Researcher: How does a small binder cover a surface that mixes aromatic rings with charged side chains, across both helices and a loop? The target is a HEPN AbiU2-like domain-containing protein from Pseudomonadota.

Target sequence: MKFQIGDMVDVQLCKALKHEFLRCQEAFEEFAIKSKIMFVRNDGDRRTAYSCYNAYVRFIHHLYEFEMGAVIRDRLDTGNIAHTLADKYILSEMHRILRNRREAIIDGSAPDWENDLSYYPSQPPSDFAEKFRKIRNKSSGHVSYERPKMNITDFYRDYHKFVYLMYFEARSWWGRQFDVFPDLDEITAF

Starting 64-residue minibinder: MSDRLMSKEELLRGLEIIKENSPKVSSATVDELYDRVAEGGADDDSFYDYVVFFIVSELWNAKI

Folding the sequences together gives this model.
Amino acid sequence: MKFQIGDMVDVQLCKALKHEFLRCQEAFEEFAIKSKIMFVRNDGDRRTAYSCYNAYVRFIHHLYEFEMGAVIRDRLDTGNIAHTLADKYILSEMHRILRNRREAIIDGSAPDWENDLSYYPSQPPSDFAEKFRKIRNKSSGHVSYERPKMNITDFYRDYHKFVYLMYFEARSWWGRQFDVFPDLDEITAF
Amino acid sequence: MSDRLMSKEELLRGLEIIKENSPKVSSATVDELYDRVAEGGADDDSFYDYVVFFIVSELWNAKI
């Protein structure tokens, strides 16, 4: 269904996007806390490692769902989208984020501590959006007898920087802290 | 921010682990972040957020 910015469909979509982002943020913070316990304090065990893994899985899931909601809004159309087209939108967004970070460093508008261009490649991996979609599907799906072609550890090693940059971009727009937690209509259904 | 995820000491330790164990991150970049944290730079929320995200982004690579 086609819609316009500011109409009732867009208002409801933005509420859903905010809710999805908050779920993503909670998962990221849990992942960061468990990572700290595991590696910085050297105080983790198998249960802590399992909690860390699960937090990362939830983070990936909620970030991907948030980004798909953003694609719907960019298209102004709630209709279904083919996976290959969705991958193009997500890859284009990642390219935009990298370009903007690099340009800010080059022109001197970036914060002083953000000064290493080599940390921000000029292009995302060409398969980033596909791998992001597939790891979300494998990690949050039903029980399957087929082994995944990529596990969470491999995904983290190769793609976490880009997932993190995408999260940080979303956080700058959707993650503002407030004195009062925002009213999310669907929460009151309990 | 009412609750921070990492203390100054935890930030410094995370950066040490990354420097010692991550072959893909520039030592100069890590040293600059470390020195800024040691000097109290993480009192600024924007810098704190950046360092936390940097550590969380690189920490598993350093340990795996």

Modeller: It needs to bury nonpolar surface while leaving polar groups with partners. The binder's third helix lies against the target's aromatic residues, its first helix meets target Lys36 and Val40, and its second meets the target loop around Trp113. These structures and all the binding outcomes are computed predictions, not measurements.

Researcher: What does phenylalanine in place of the binder's Lys63 do?

Modeller: Predicted affinity rises. Both residues touch target Phe39 from the end of the third helix, but a ring probably suits that aromatic neighbour better than a flexible, charged chain. This becomes the working design, the basis for further mutations and comparisons.

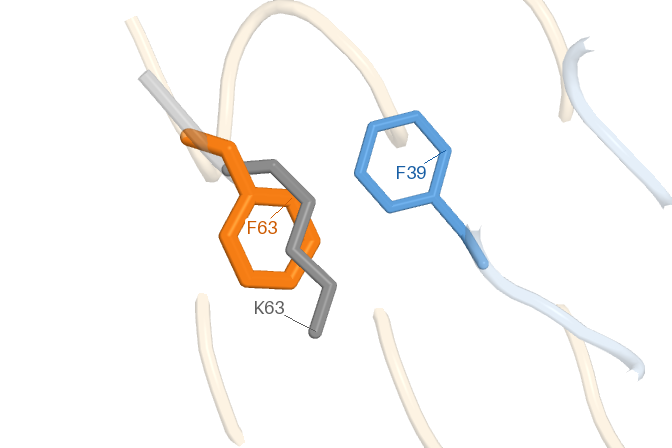
Phenylalanine in place of Lys63 beside target Phe39, with the old side chain gray, the new one orange and the target blue. In every panel, a dashed line is a polar contact in that particular model; the description keeps to bonds found in a majority of the models.

Researcher: And tyrosine in place of Asn61, on the same helix?

Modeller: That is predicted to weaken binding, so it is dropped. Tyrosine rests against target Tyr156, which asparagine only grazes, but binder Trp60 loses its hydrogen bond and packing with target Ser35. That cost may outweigh the new contact.

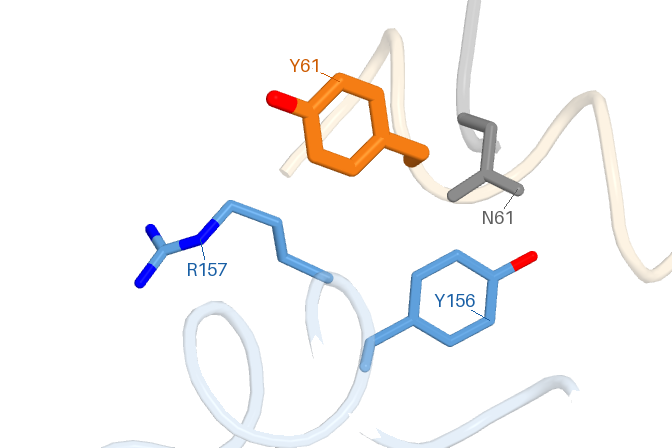
Tyrosine in place of Asn61, with target Tyr156 and Arg157.

Researcher: What about leucine in place of Arg13 with phenylalanine in place of Glu58?

Modeller: The pair gives a predicted loss. Leu13, in the binder's first helix, reaches target Phe39 as well as Val40, while Phe58, in the third, makes little contact. Binder Glu10 loses its salt bridge to target Arg41, and binder Trp60 parts from target Ser35. Extra nonpolar contact apparently fails to compensate.

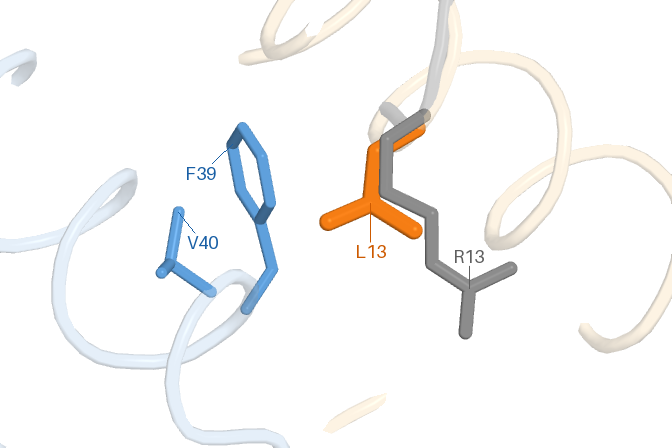
Leucine in place of Arg13, with target Phe39 and Val40.

Researcher: Suppose we combine isoleucine in place of Phe53, threonine in place of Ser57 and tyrosine in place of Asn61.

Modeller: The modelled interaction gets stronger, and all three third-helix mutations join the working design. Ile53 adds target Tyr167 to its aromatic neighbours, and Thr57 gains a hydrogen bond to target His160. Tyr61 lies against target Tyr156 and Arg157, hydrogen bonding to the backbone of Tyr156 and Lys161. Since this tyrosine gives a predicted loss alone, its fit probably depends on the accompanying mutations.

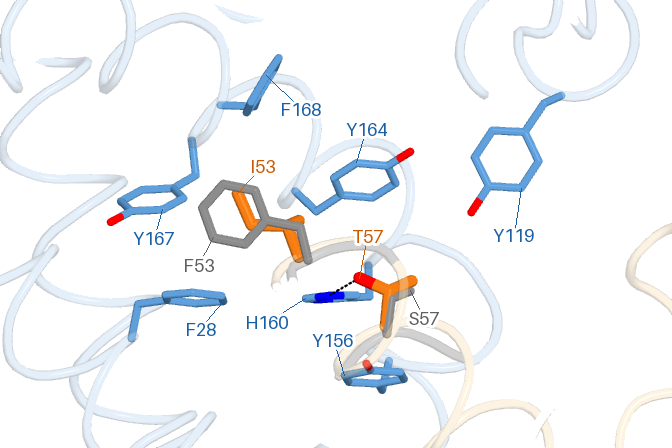
Isoleucine in place of Phe53 and threonine in place of Ser57, with target residues including His160, Tyr164 and Tyr167.

Researcher: How do valine in place of Met6 and isoleucine in place of Leu59 fare?

Modeller: Predicted affinity falls sharply. In the binder's opening loop, the shorter Val6 hardly reaches target Lys36. Ile59 still meets target Phe39, but packing elsewhere against target Val40, Tyr119 and Phe168 is lost. Either mutation could be responsible.

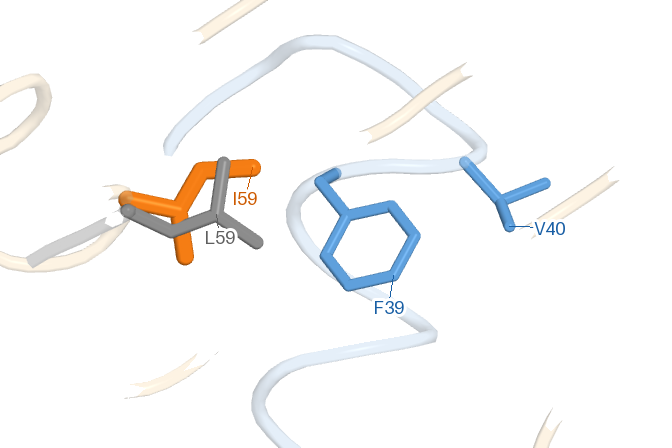
Isoleucine in place of Leu59, with target Phe39 and Val40.

Researcher: Take aspartate in place of Ser2, leucine in place of Arg13 and arginine in place of Tyr61.

Modeller: That combination is predicted to be damaging. Asp2 has no lasting contact, and Leu13 stays against target Val40. Arg61 gives up the tyrosine's packing and its hydrogen bonds to the target backbone, a plausible cause, though not an isolated one.

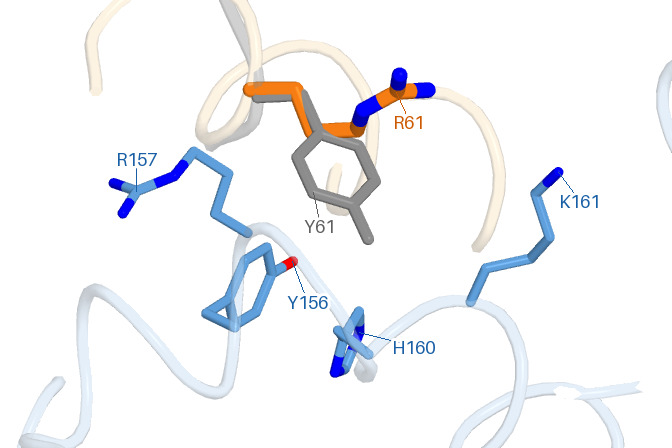
Arginine in place of Tyr61, with target Tyr156, Arg157, His160 and Lys161.

Researcher: What of lysine in place of Arg36, methionine in place of Thr57 and asparagine in place of Tyr61?

Modeller: They are predicted to be tolerated, without a gain, so the working design stands. Binder Lys36, in the second helix, keeps target Trp113 but loses Asp112, and Asn61 trades the tyrosine's contacts for target His160. Met57 extends to target Tyr119 and Lys161, perhaps making up the difference.

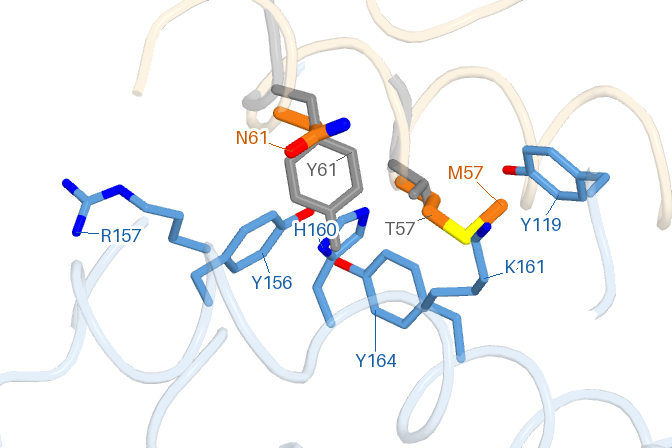
Methionine in place of Thr57 and asparagine in place of Tyr61, with target residues including Tyr119, Tyr156 and His160.

Researcher: And phenylalanine in place of Met6 with alanine in place of Ser46?

Modeller: This is a predicted gain, and both are carried forward. Phe6 keeps contact with target Lys36 and adds Ala32. Ala46, in the binder's third helix, touches target Trp113 as serine does, but is less polar and favors a helix. Either or both could help.

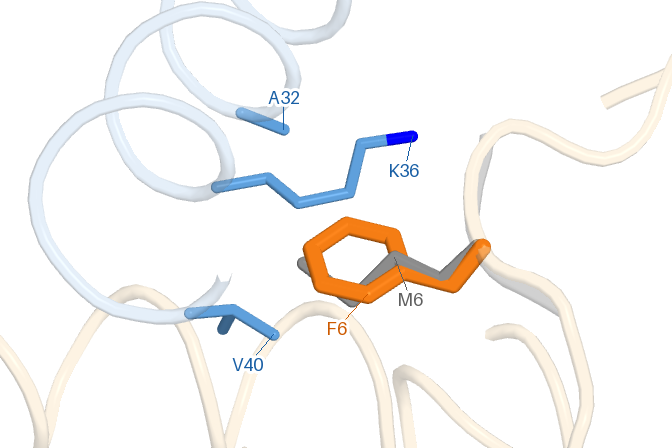
Phenylalanine in place of Met6, with target Ala32, Lys36 and Val40.

Researcher: What happens with leucine in place of Phe47?

Modeller: The modelled interaction gets weaker. Leucine still meets target Trp113, but neighbouring binder Ala46 no longer does, and new salt bridges elsewhere do not rescue the design. The broad tryptophan ring seems to prefer an aromatic partner here.

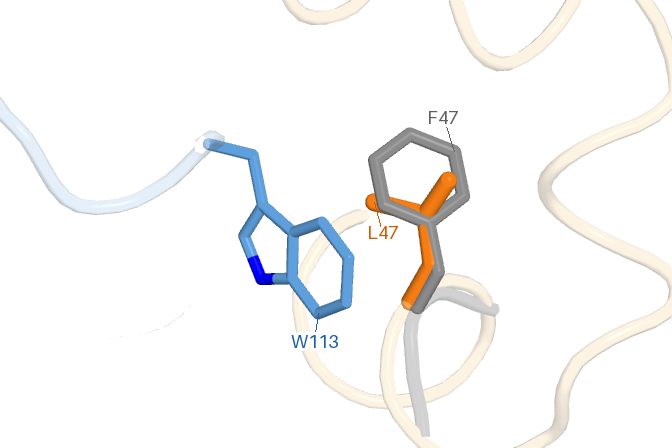
Leucine in place of Phe47, with target Trp113.

Researcher: Consider tyrosine in place of Asn21, lysine in place of Arg36 and asparagine in place of Asp44.

Modeller: Predicted affinity falls. Position 21, in the first helix, has no stable target contact either way, and loop position 44 remains at the fringe of target Trp113. Binder Lys36 sits more loosely than arginine against target Asp112 and Trp113, and binder Glu32 loses its hydrogen bond to target Asn115, suggesting a poorer hold on that loop.

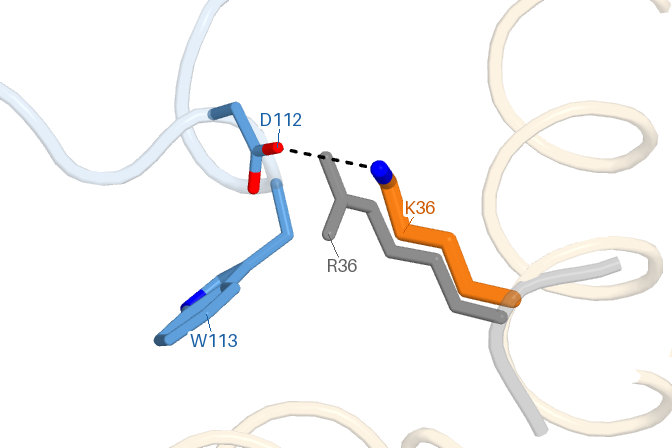
Lysine in place of Arg36, with target Asp112 and Trp113.

Researcher: And just lysine in place of Arg36 with asparagine in place of Asp44?

Modeller: Predicted binding is about unchanged, and neither is kept. Binder Lys36 loses target Asp112 but retains Trp113, while Asn44 stays peripheral. This implicates binder Tyr21 in the previous loss, presumably through an indirect effect.

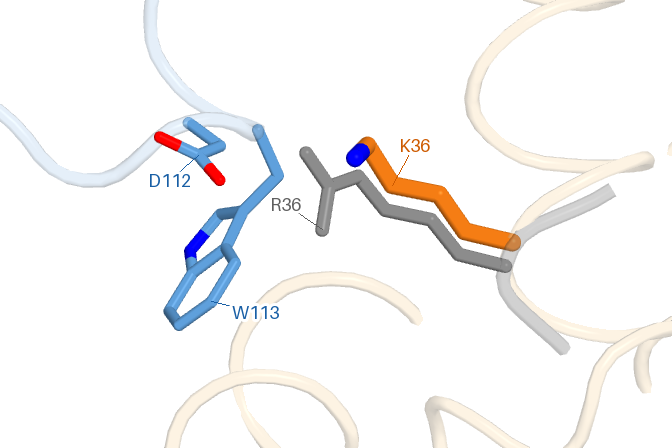
Lysine in place of Arg36, beside target Asp112 and Trp113.

Researcher: How about tryptophan in place of Glu58, glycine in place of Tyr61 and isoleucine in place of Phe63?

Modeller: The predicted loss is large. Trp58 touches target Tyr119 without glutamate's hydrogen bond, Gly61 forfeits the tyrosine's contacts and may loosen the helix, and Ile63 offers target Phe39 no ring. Their shares cannot be separated.

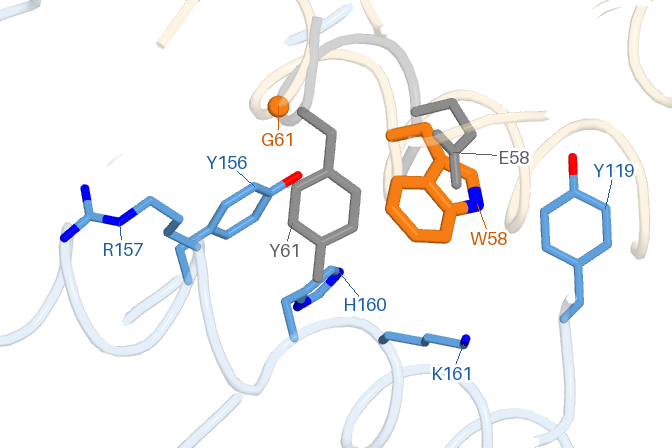
Glycine in place of Tyr61 and tryptophan in place of Glu58, with target residues including Tyr119 and Tyr156.

Researcher: And glutamate in place of Asp3 with asparagine in place of Asp44?

Modeller: Predicted affinity holds level, so neither is kept. Both loop positions engage the target little or not at all, before or after.

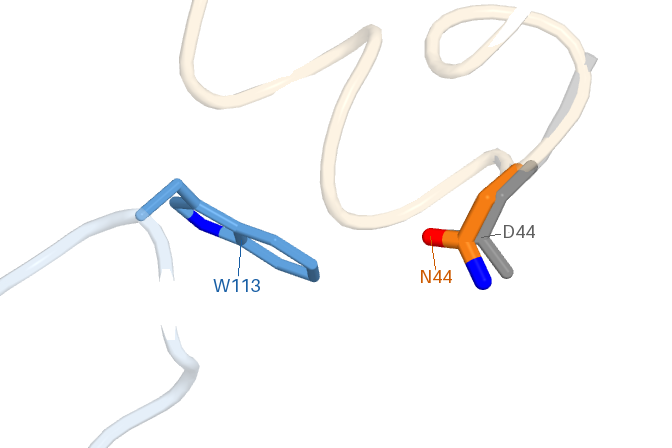
Asparagine in place of Asp44, with target Trp113.

Researcher: What does threonine in place of Ser7 do?

Modeller: It is predicted to be neutral and is not adopted. Neither loop residue makes lasting contact with the target.

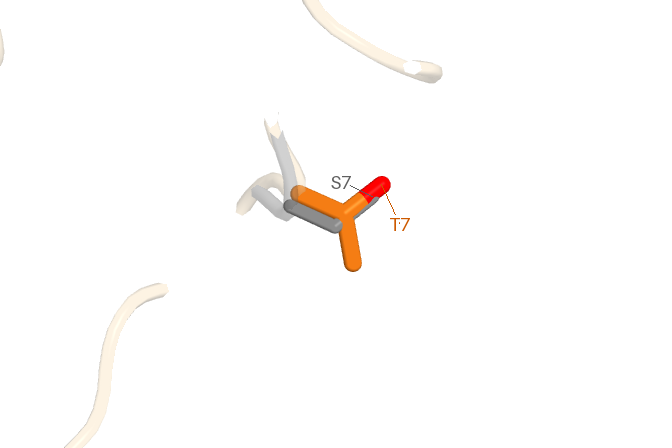
Threonine in place of Ser7, with no target residue close enough to draw.

Researcher: Take methionine in place of Phe6, serine in place of Gly14 and lysine in place of Leu33.

Modeller: They are predicted to be severely damaging. Beforehand, Phe6 lies against target Ala32 and Lys36, while the two helical positions only skim the target. The variant cannot be placed reliably, so contacts cannot explain the result.

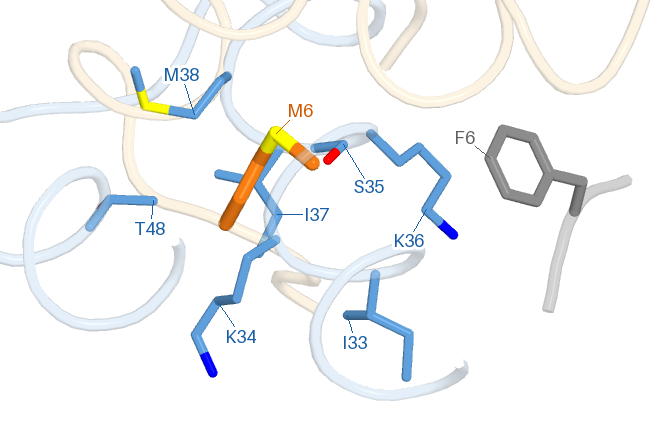
Methionine in place of Phe6, laid onto the earlier design's pose near target Ile33 and Lys36.

Researcher: And arginine in place of Glu58?

Modeller: It is predicted to weaken binding. Arginine keeps the packing against target Tyr119 but loses the hydrogen bond, suggesting that an acceptor suits this position.

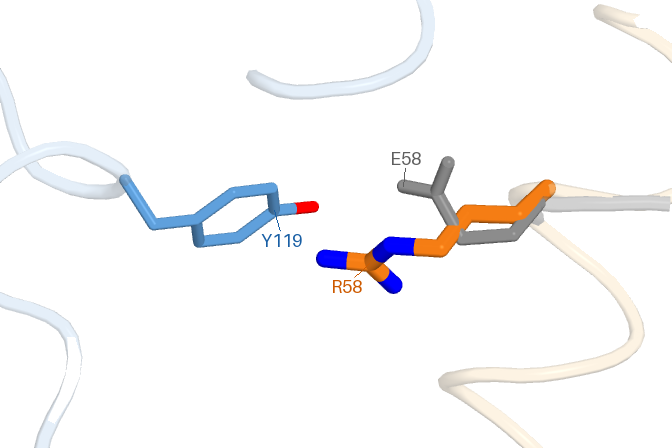
Arginine in place of Glu58, with target Tyr119.

Researcher: What about methionine in place of Val56?

Modeller: Predicted affinity falls steeply. Methionine adds target Phe28 and Tyr164 to valine's contacts with target Phe31 and Ala32, but binder Ile53 loses target Phe28 and binder Phe6 loses target Ala32. The longer chain probably crowds its neighbours.

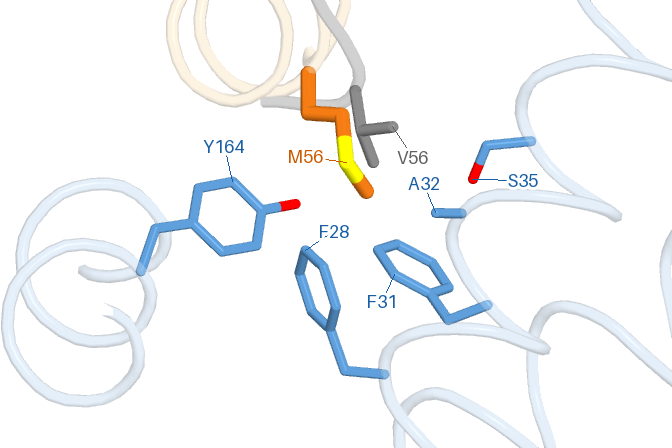
Methionine in place of Val56, with target residues including Phe28, Phe31 and Ala32.

Researcher: Which design is best overall?

Modeller: The one carrying Phe6, Ala46, Ile53, Thr57, Tyr61 and Phe63, with a large predicted gain over the start.

Its sequence: MSDRLFSKEELLRGLEIIKENSPKVSSATVDELYDRVAEGGADDDAFYDYVVIFIVTELWYAFI

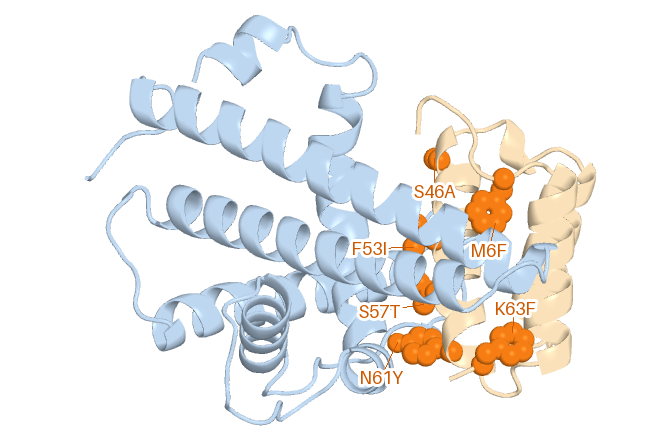
The final complex, with the target pale blue, the binder pale orange and the mutated side chains as orange spheres.

Researcher: So what does this target want from a binder?

Modeller: The predictions favor a largely nonpolar third helix: Phe47 against target Trp113, Ile53 among the target's aromatic rings, a compact Val56, and Phe63 against target Phe39. Binder Trp60, never varied, sits centrally and hydrogen bonds to target Ser35. Binder Tyr61 is favored together with Ile53 and Thr57, and Phe6 together with Ala46. The predictions also favor keeping binder Glu58's hydrogen bond to target Tyr119. They argue against lengthening position 56, removing the ring at 47, or adding nonpolar contact at the expense of existing polar bonds.